The target is a zinc-ribbon domain-containing protein from Feifania hominis, or possibly one domain of it. The site considered here consists of helical surface and an adjoining loop, and the binder is a 122-residue nanobody.

Target sequence: MGLSGDIMNKVKKATETATQKVGELTESAKLNMEISAVESDINDLYRELGRAVYFAAKTSDSIFDPAELIGKIDGKTDRLVELKAQQDDRRGLKTCAACGKRTDAENEFCPACGKKLD

Starting nanobody: QVQLQESGGGLVQPGGSLRLSCSASGSNLIDYDMGWYRQALGKQRELVANIFSSGVIIYIDSVKGRFTISRDNAKNMVYLQMNSLKPEDTAVYFCNAAPPGEYVPFHDAAYWGQGTQVTVSS

Here is the predicted structure of the unmutated complex.
């Protein structure tokens, strides 16, 4: 009778582990999708900026002020940095403030430049 | 075929205001770049303002600060608000629509309205 109880405990543990793994994959997929969407938005804004600059260069006496587009790009870039930091946290990584190398969050020093990691 | 129809032209005194409207039929213009051009008597057609499908706006220098282009994609309309009008603004004003990825001065695929007369005189 102890063997059947032991089998039930192992099945319960395996089920709980599988449920947790599915939940982690789902949240990782949502984060990756949001990162991709923001990257796509930034690329679209670059194309819009390029189209506007090109149009203005080819049209006599036209004036294009890029400030609004640059502001949108800055906002999306800030959001992307935030999302990539969340992705790094889920992966156990951090970014060296001195050189930008992404490394294991448990390291005390950057393996690329030697500076102390936060 | 896309058809564009301008309205709102007329006679106005210097310093006055007019609002031009351009309605489209035959297609949804949400992805089109839209613009206003003008042609004074004896002169070539020139850009006044362009609004890209993204909402990015370009004006010629002589109208910046006085004219405002806008679009209403839900109503399939583009507008030109013209303030502080001057005699040199007198022209026939044309609405333009260009398909995605086409630069209007270089491509015959752009659609044009028939024009609306704006006359600024004292």
């Amino acid at each position: 009778m102890g063997l059947s109880g032991d089998i039930m405990n192992k099945v319960k543990k395996a089920t709980e582990t599988a449920t947790q793994k599915v939940g982690e994959l789902t949240e990782s997929a949502k984060l990756n999708m949001e990162i991709s969407a923001v990257e796509s938005d930034i690329n679209d804004l670059y194309r819009e900026l390029g189209r506007a600059v090109y149009f203005a260069a080819k049209t006599s006496d036209s004036i294009f002020d890029p400030a609004e587009l640059i502001g949108k790009i800055d906002g999306k870039t800030d959001r992307l940095v935030e999302l990539k930091a969340q992705q790094d946290d889920r992966r156990g990584l951090k970014t060296c403030a001195a050189c930008g190398k992404r490394t294991d969050a448990e390291n005390e020093f950057c393996p690329a430049c030697g500076k102390k990691l936060d | 075929q896309v058809q564009l129809q301008e309205s709102g032209g007329g006679l106005v005194q210097p310093g006055g205001s007019l609002r031009l409207s351009c309605s489209a039929s035959g297609s949804n213009l949400i992805d089109y770049d839209m613009g206003w051009y003008r042609q004074a008597l004896g002169k070539q057609r020139e850009l006044v303002a362009n609004i890209f499908s993204s909402g990015v706006i370009i004006y010629i220098d002589s109208v910046k600060g006085r004219f405002t282009i806008s679009r209403d994609n839900a109503k399939n309309m583009v507008y030109l608000q013209m303030n502080s009008l001057k005699p040199e603004d007198t022209a026939v004003y044309f609405c333009n629509a260009a398909p995605p990825g086409e630069y209007v001065p270089f491509h015959d695929a752009a659609y044009w309205g028939q024009g609306t007369q704006v006359t600024v005189s004292s």

Numbering is sequential along each chain and follows no antibody scheme. All structures and outcomes here are predicted, and none is measured. Each mutant is made from, and compared with, the best design so far, called the parent.

## Mutant 1

Q: What does G55E, which adds an acidic side chain to the binder's CDR2, do?

A: It is predicted to be neutral. Neither design can be placed reliably on the target, so contacts offer no explanation.

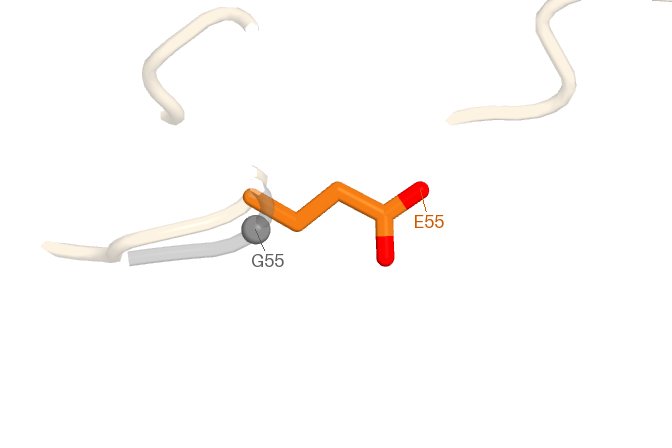
G55E, with the old side chain gray and the new one orange; target residues, blue in close-ups, are too distant to draw here. Only one of the repeated predictions is pictured each time, with dashes for its possible hydrogen bonds; only those that persist from model to model count as bonds in the text.

## Mutant 2

Q: How does I57V, a small trim in CDR2, fare?

A: It scores level with the parent. The binding arrangement remains uncertain.

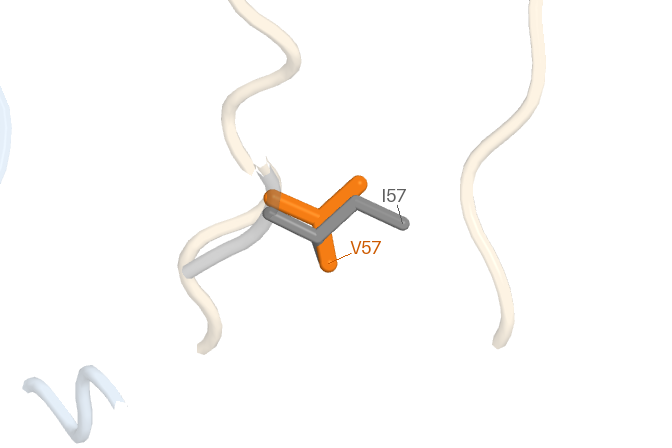
I57V, with no target residue near enough to draw.

## Mutant 3

Q: What follows from S53Y+I57F+F106Y, aromatic replacements in CDR2 and CDR3?

A: The mutant is less likely to bind, by the model. There is no dependable complex to inspect, and no single replacement can be blamed.

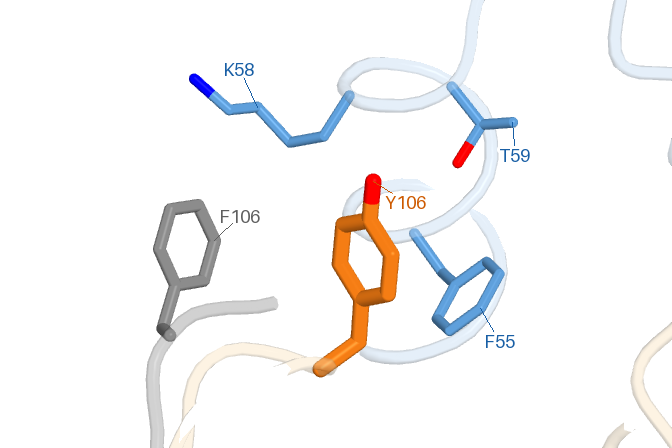
F106Y with target F55, K58 and T59, the old binder laid onto the new pose.

## Mutant 4

Q: S54L exchanges a small polar CDR2 side chain for a hydrophobic one. What happens?

A: It is predicted to stabilize the complex, and the mutant becomes the parent. A defined interface appears, with binder L54 resting against target D44, L45 and E48 and making a backbone hydrogen bond to E48. Leucine probably anchors the loop by covering target L45 and the carbon stems of the acidic residues, which serine is poorly suited to do.

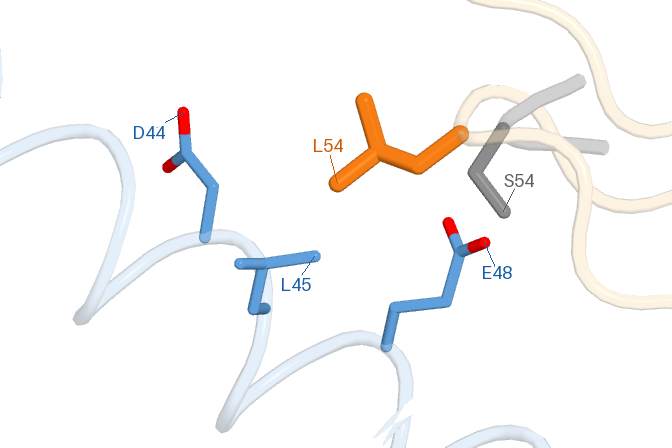
S54L with target D44, L45 and E48.

## Mutant 5

Q: What does lengthening a CDR2 side chain with V56L do?

A: The mutant scores about the same and is not kept. Like valine, leucine makes a backbone hydrogen bond to target E48 and contacts E48, F64 and L69. It also reaches target L49 and A52, but binder D33 now lies near the like-charged target E48. Extra contact alone brings no predicted gain.

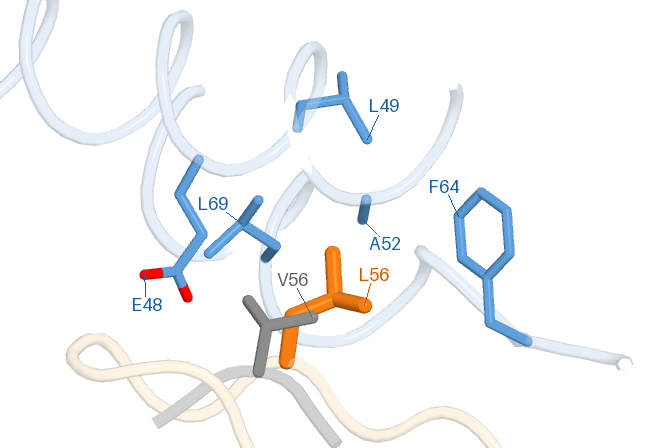
V56L with target E48, L49, A52, F64 and L69.

## Mutant 6

Q: How does D33L+Y59D+P100A, one replacement in each CDR, compare?

A: It is expected to be a weaker binder. In the parent, D33 forms a salt bridge with target R51, P100 grazes that arginine, and Y59 hydrogen-bonds to target I63, backbone to backbone. The mutant has no reliable placement. Losing the charge pair is a plausible cause, though D33L is not tested alone.

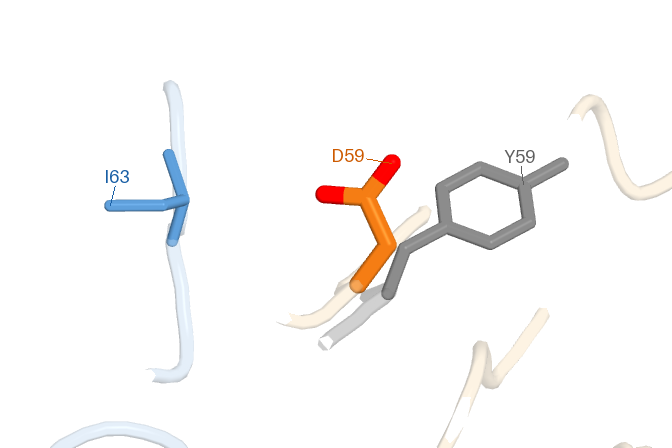
Y59D with target I63.

## Mutant 7

Q: What does shortening a CDR2 side chain with V56A do?

A: The mutant scores far above the parent and replaces it. Alanine gives up contact with target L69 but still meets E48 and F64 and keeps the backbone bond to E48. Binder S53 gains its own backbone bond to that glutamate, although binder D33 also comes close to its negative charge. The small side chain may let CDR2 settle into better hydrogen-bonding geometry than valine or leucine allows.

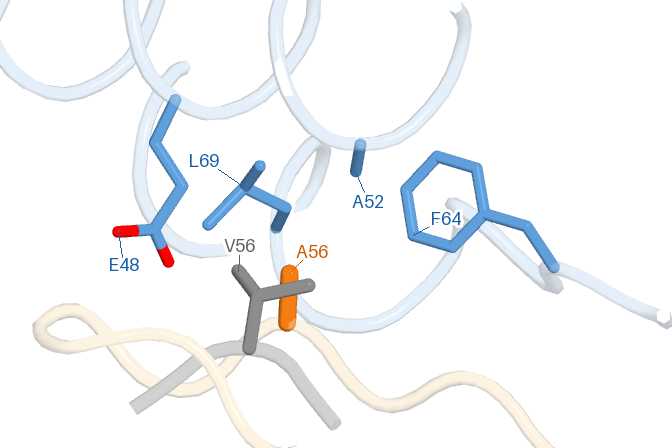
V56A with target E48, A52, F64 and L69.

## Mutant 8

Q: P100A removes a proline ring from CDR3. What is the effect?

A: It is predicted to be neutral, so the parent stays. Proline has no consistent target contact, and alanine only brushes target R51.

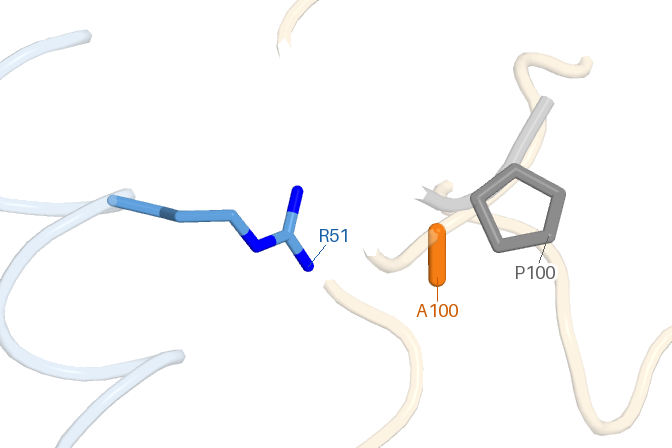
P100A with target R51.

## Mutant 9

Q: How does P105F, which puts an aromatic ring in CDR3, fare?

A: It scores on a par with the parent and is set aside. Proline lightly touches target F55, while phenylalanine finds no lasting partner.

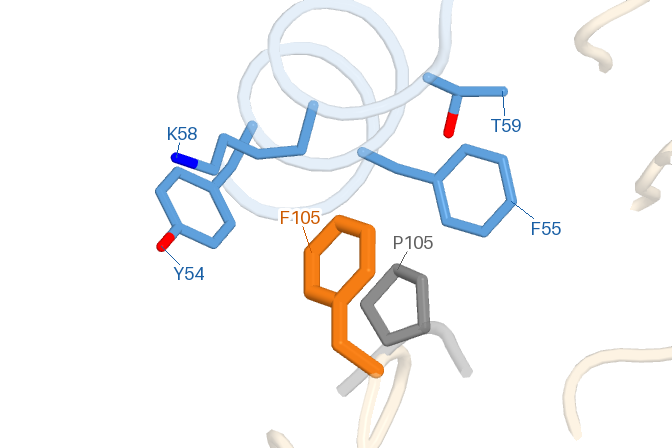
P105F with target Y54, F55, K58 and T59.

## Mutant 10

Q: What happens when L54F makes this CDR2 position aromatic?

A: It is predicted to destabilize the complex. Binder L54 contacts target D44, L45 and E48, with backbone bonds to E48 and K72. Phenylalanine lies against target E48 and R51 without those bonds. Binder F52 loses its contact with E48, and S53 its backbone bond. In this parent the ring seems to displace CDR2, a cost that separating binder D33 from target E48 does not repay.

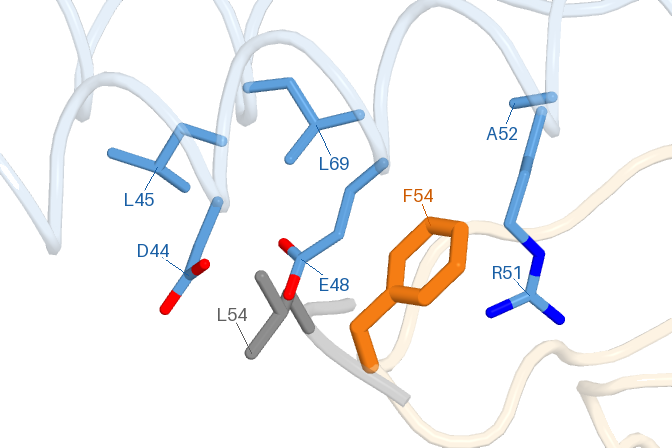
L54F with target D44, L45, E48, R51, A52 and L69.

## Mutant 11

Q: Y59F removes a hydroxyl from CDR2. What follows?

A: Predicted binding is essentially unchanged, and the parent stays. The bond to target I63 joins two backbones and persists, which probably makes the hydroxyl dispensable.

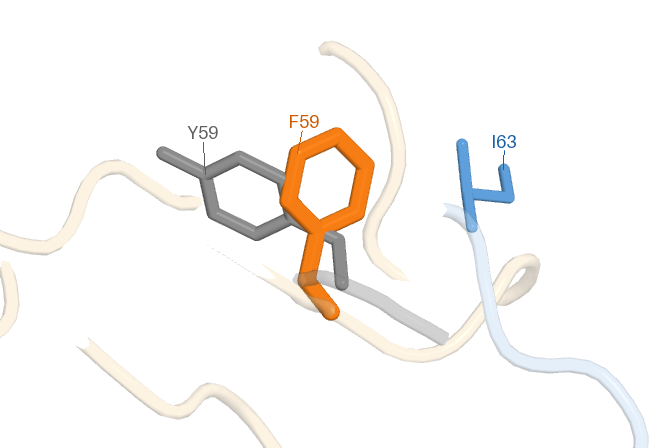
Y59F with target I63.

## Mutant 12

Q: How does L54N+Y59K+F106W compare?

A: It is far less likely to bind, by the model. No trustworthy pose remains to support the parent's contacts: L54 with the patch around target L45, Y59 with target I63, and F106, faintly, with target K58. Polar asparagine may undo the hydrophobic anchoring at binder position 54, but the other replacements could contribute.

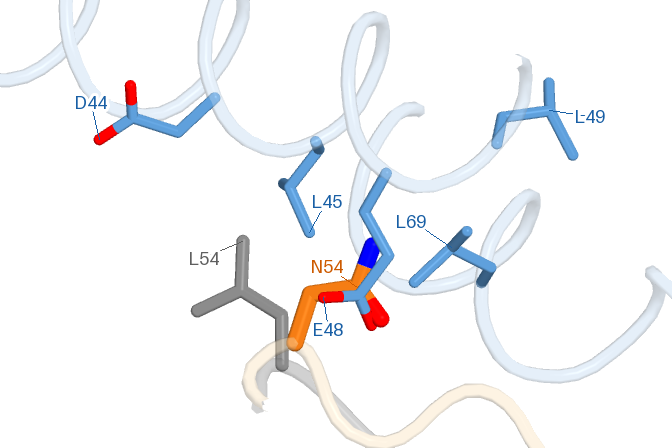
L54N with target D44, L45, E48, L49 and L69, the mutant laid onto the earlier design's pose.

## Mutant 13

Q: What does S53P+P100A+P105F, spanning CDR2 and CDR3, do?

A: The combination is predicted to be beneficial, and all three replacements are carried forward. Binder A100 makes a backbone bond to target R51, and F105 lies against target Y54 and K58, whose ring and long carbon chain suit an aromatic partner. Binder P53 gives up serine's hydrogen bonds to target E48 and only skims E48 and R51. Meanwhile, binder A56 reaches target L69, and binder D33 is no longer near E48.

Each CDR3 replacement is neutral alone. The new proline may reposition the binder so that they engage, or they may depend on each other; S53P is not isolated.

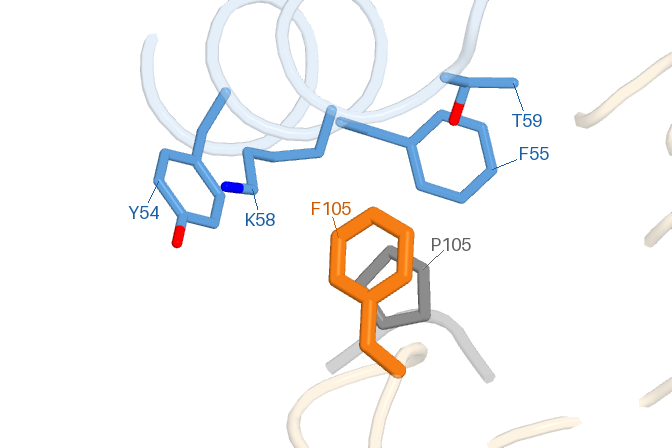
P105F with target Y54, F55, K58 and T59.

## Mutant 14

Q: What does L54F do in the current parent?

A: It is predicted to be neutral, and leucine stays. This time phenylalanine preserves the contacts with target D44, L45 and E48 and the backbone bonds to E48 and K72. The revised loops may hold the pose well enough to accommodate a ring that the earlier parent tolerates poorly.

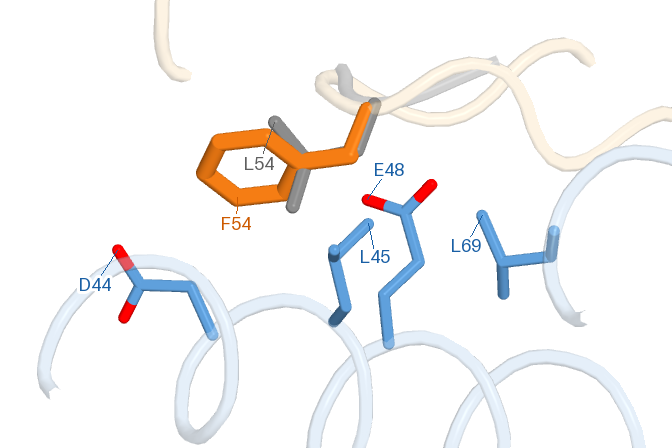
L54F with target D44, L45, E48 and L69.

## Mutant 15

Q: F105Y adds a hydroxyl in CDR3. How does it fare?

A: It scores about level and is not adopted. Tyrosine loses phenylalanine's steady contacts with target Y54 and K58, which suggests that they are not essential.

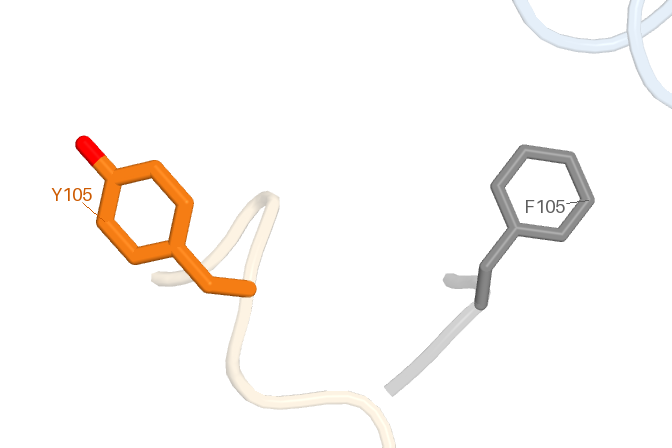
F105Y, the old binder laid onto the new pose, with no target residue close enough to draw.

## Mutant 16

Q: What does I57V do in this parent?

A: The mutant is about as likely to bind, by the model, so isoleucine stays. Either side chain only grazes target I63, F64 and D65, so the trim probably removes little.

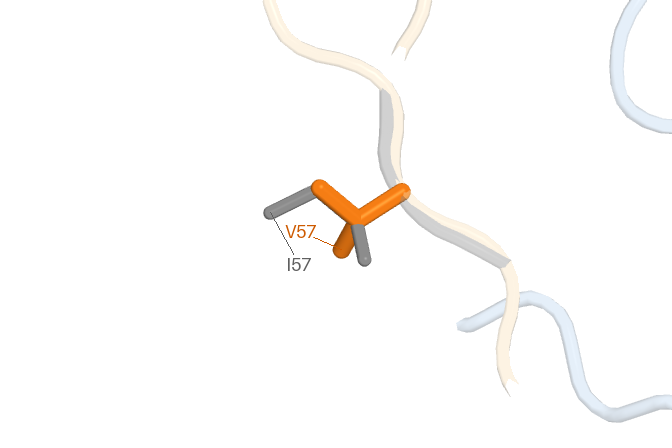
I57V, with no target residue within drawing distance.

## Mutant 17

Q: What is the effect of N50L+I57L+Y59F, all in CDR2?

A: It is predicted to be neutral, and the parent stands. Binder L50 meets target F55 as asparagine does, L57 adds a faint contact with target E68, and F59 keeps the backbone bond to target I63. Binder L47, F52 and I58 lose contact with target T59, F55 and A56, respectively, at no evident net cost.

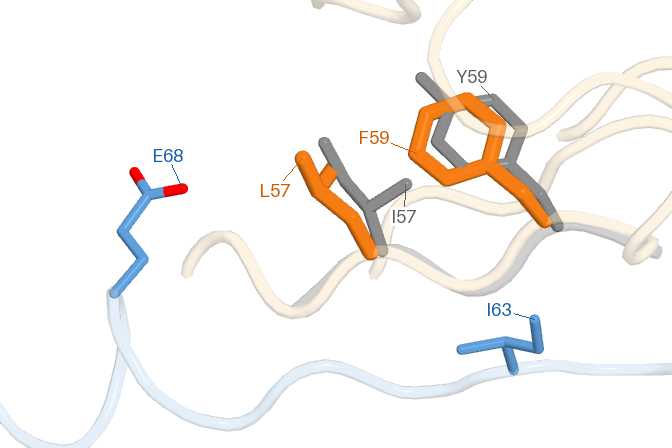
Y59F and I57L with target I63 and E68.

## What the target wants

The best design is mutant 13, which carries S53P+S54L+V56A+P100A+P105F. It scores far above the starting nanobody, and its interface is confidently predicted.

Final sequence: QVQLQESGGGLVQPGGSLRLSCSASGSNLIDYDMGWYRQALGKQRELVANIFPLGAIIYIDSVKGRFTISRDNAKNMVYLQMNSLKPEDTAVYFCNAAPAGEYVFFHDAAYWGQGTQVTVSS

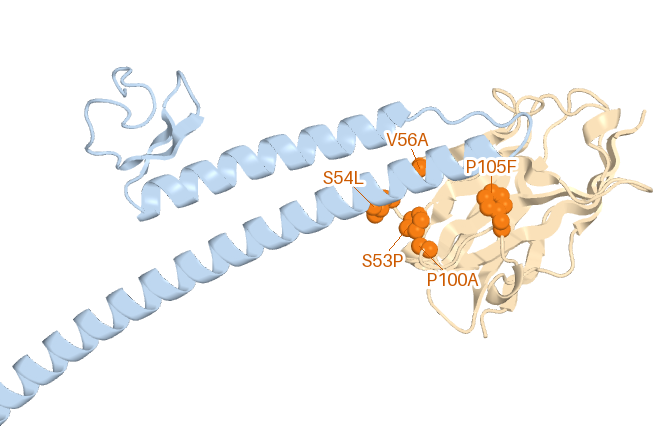
The final complex, with the target pale blue, the binder pale orange and side chains that differ from the start as orange spheres.

The predictions favor an interface built on CDR2. They prefer leucine at binder position 54, against target D44, L45 and E48, and a small alanine at 56, beside target F64 and L69. Binder residues 54 to 56 make backbone bonds to target E48, while hydrophobic F52 and I58 cover target A52 and F55. Binder Y59 pairs with the backbone of target I63, and phenylalanine serves equally well. Position 57 tolerates similar aliphatic side chains.

Around this core, binder D33 supplies an acidic partner for target R51, and framework L47, D61 and K64 meet the target's loop. Binder P53, A100 and F105 are favored as a set.

The predictions argue against serine at binder position 54, and phenylalanine there is neutral at best. They also disfavor S53Y+I57F+F106Y and the combinations that put a charge at 59 while replacing D33 or L54, although the individual causes remain unresolved.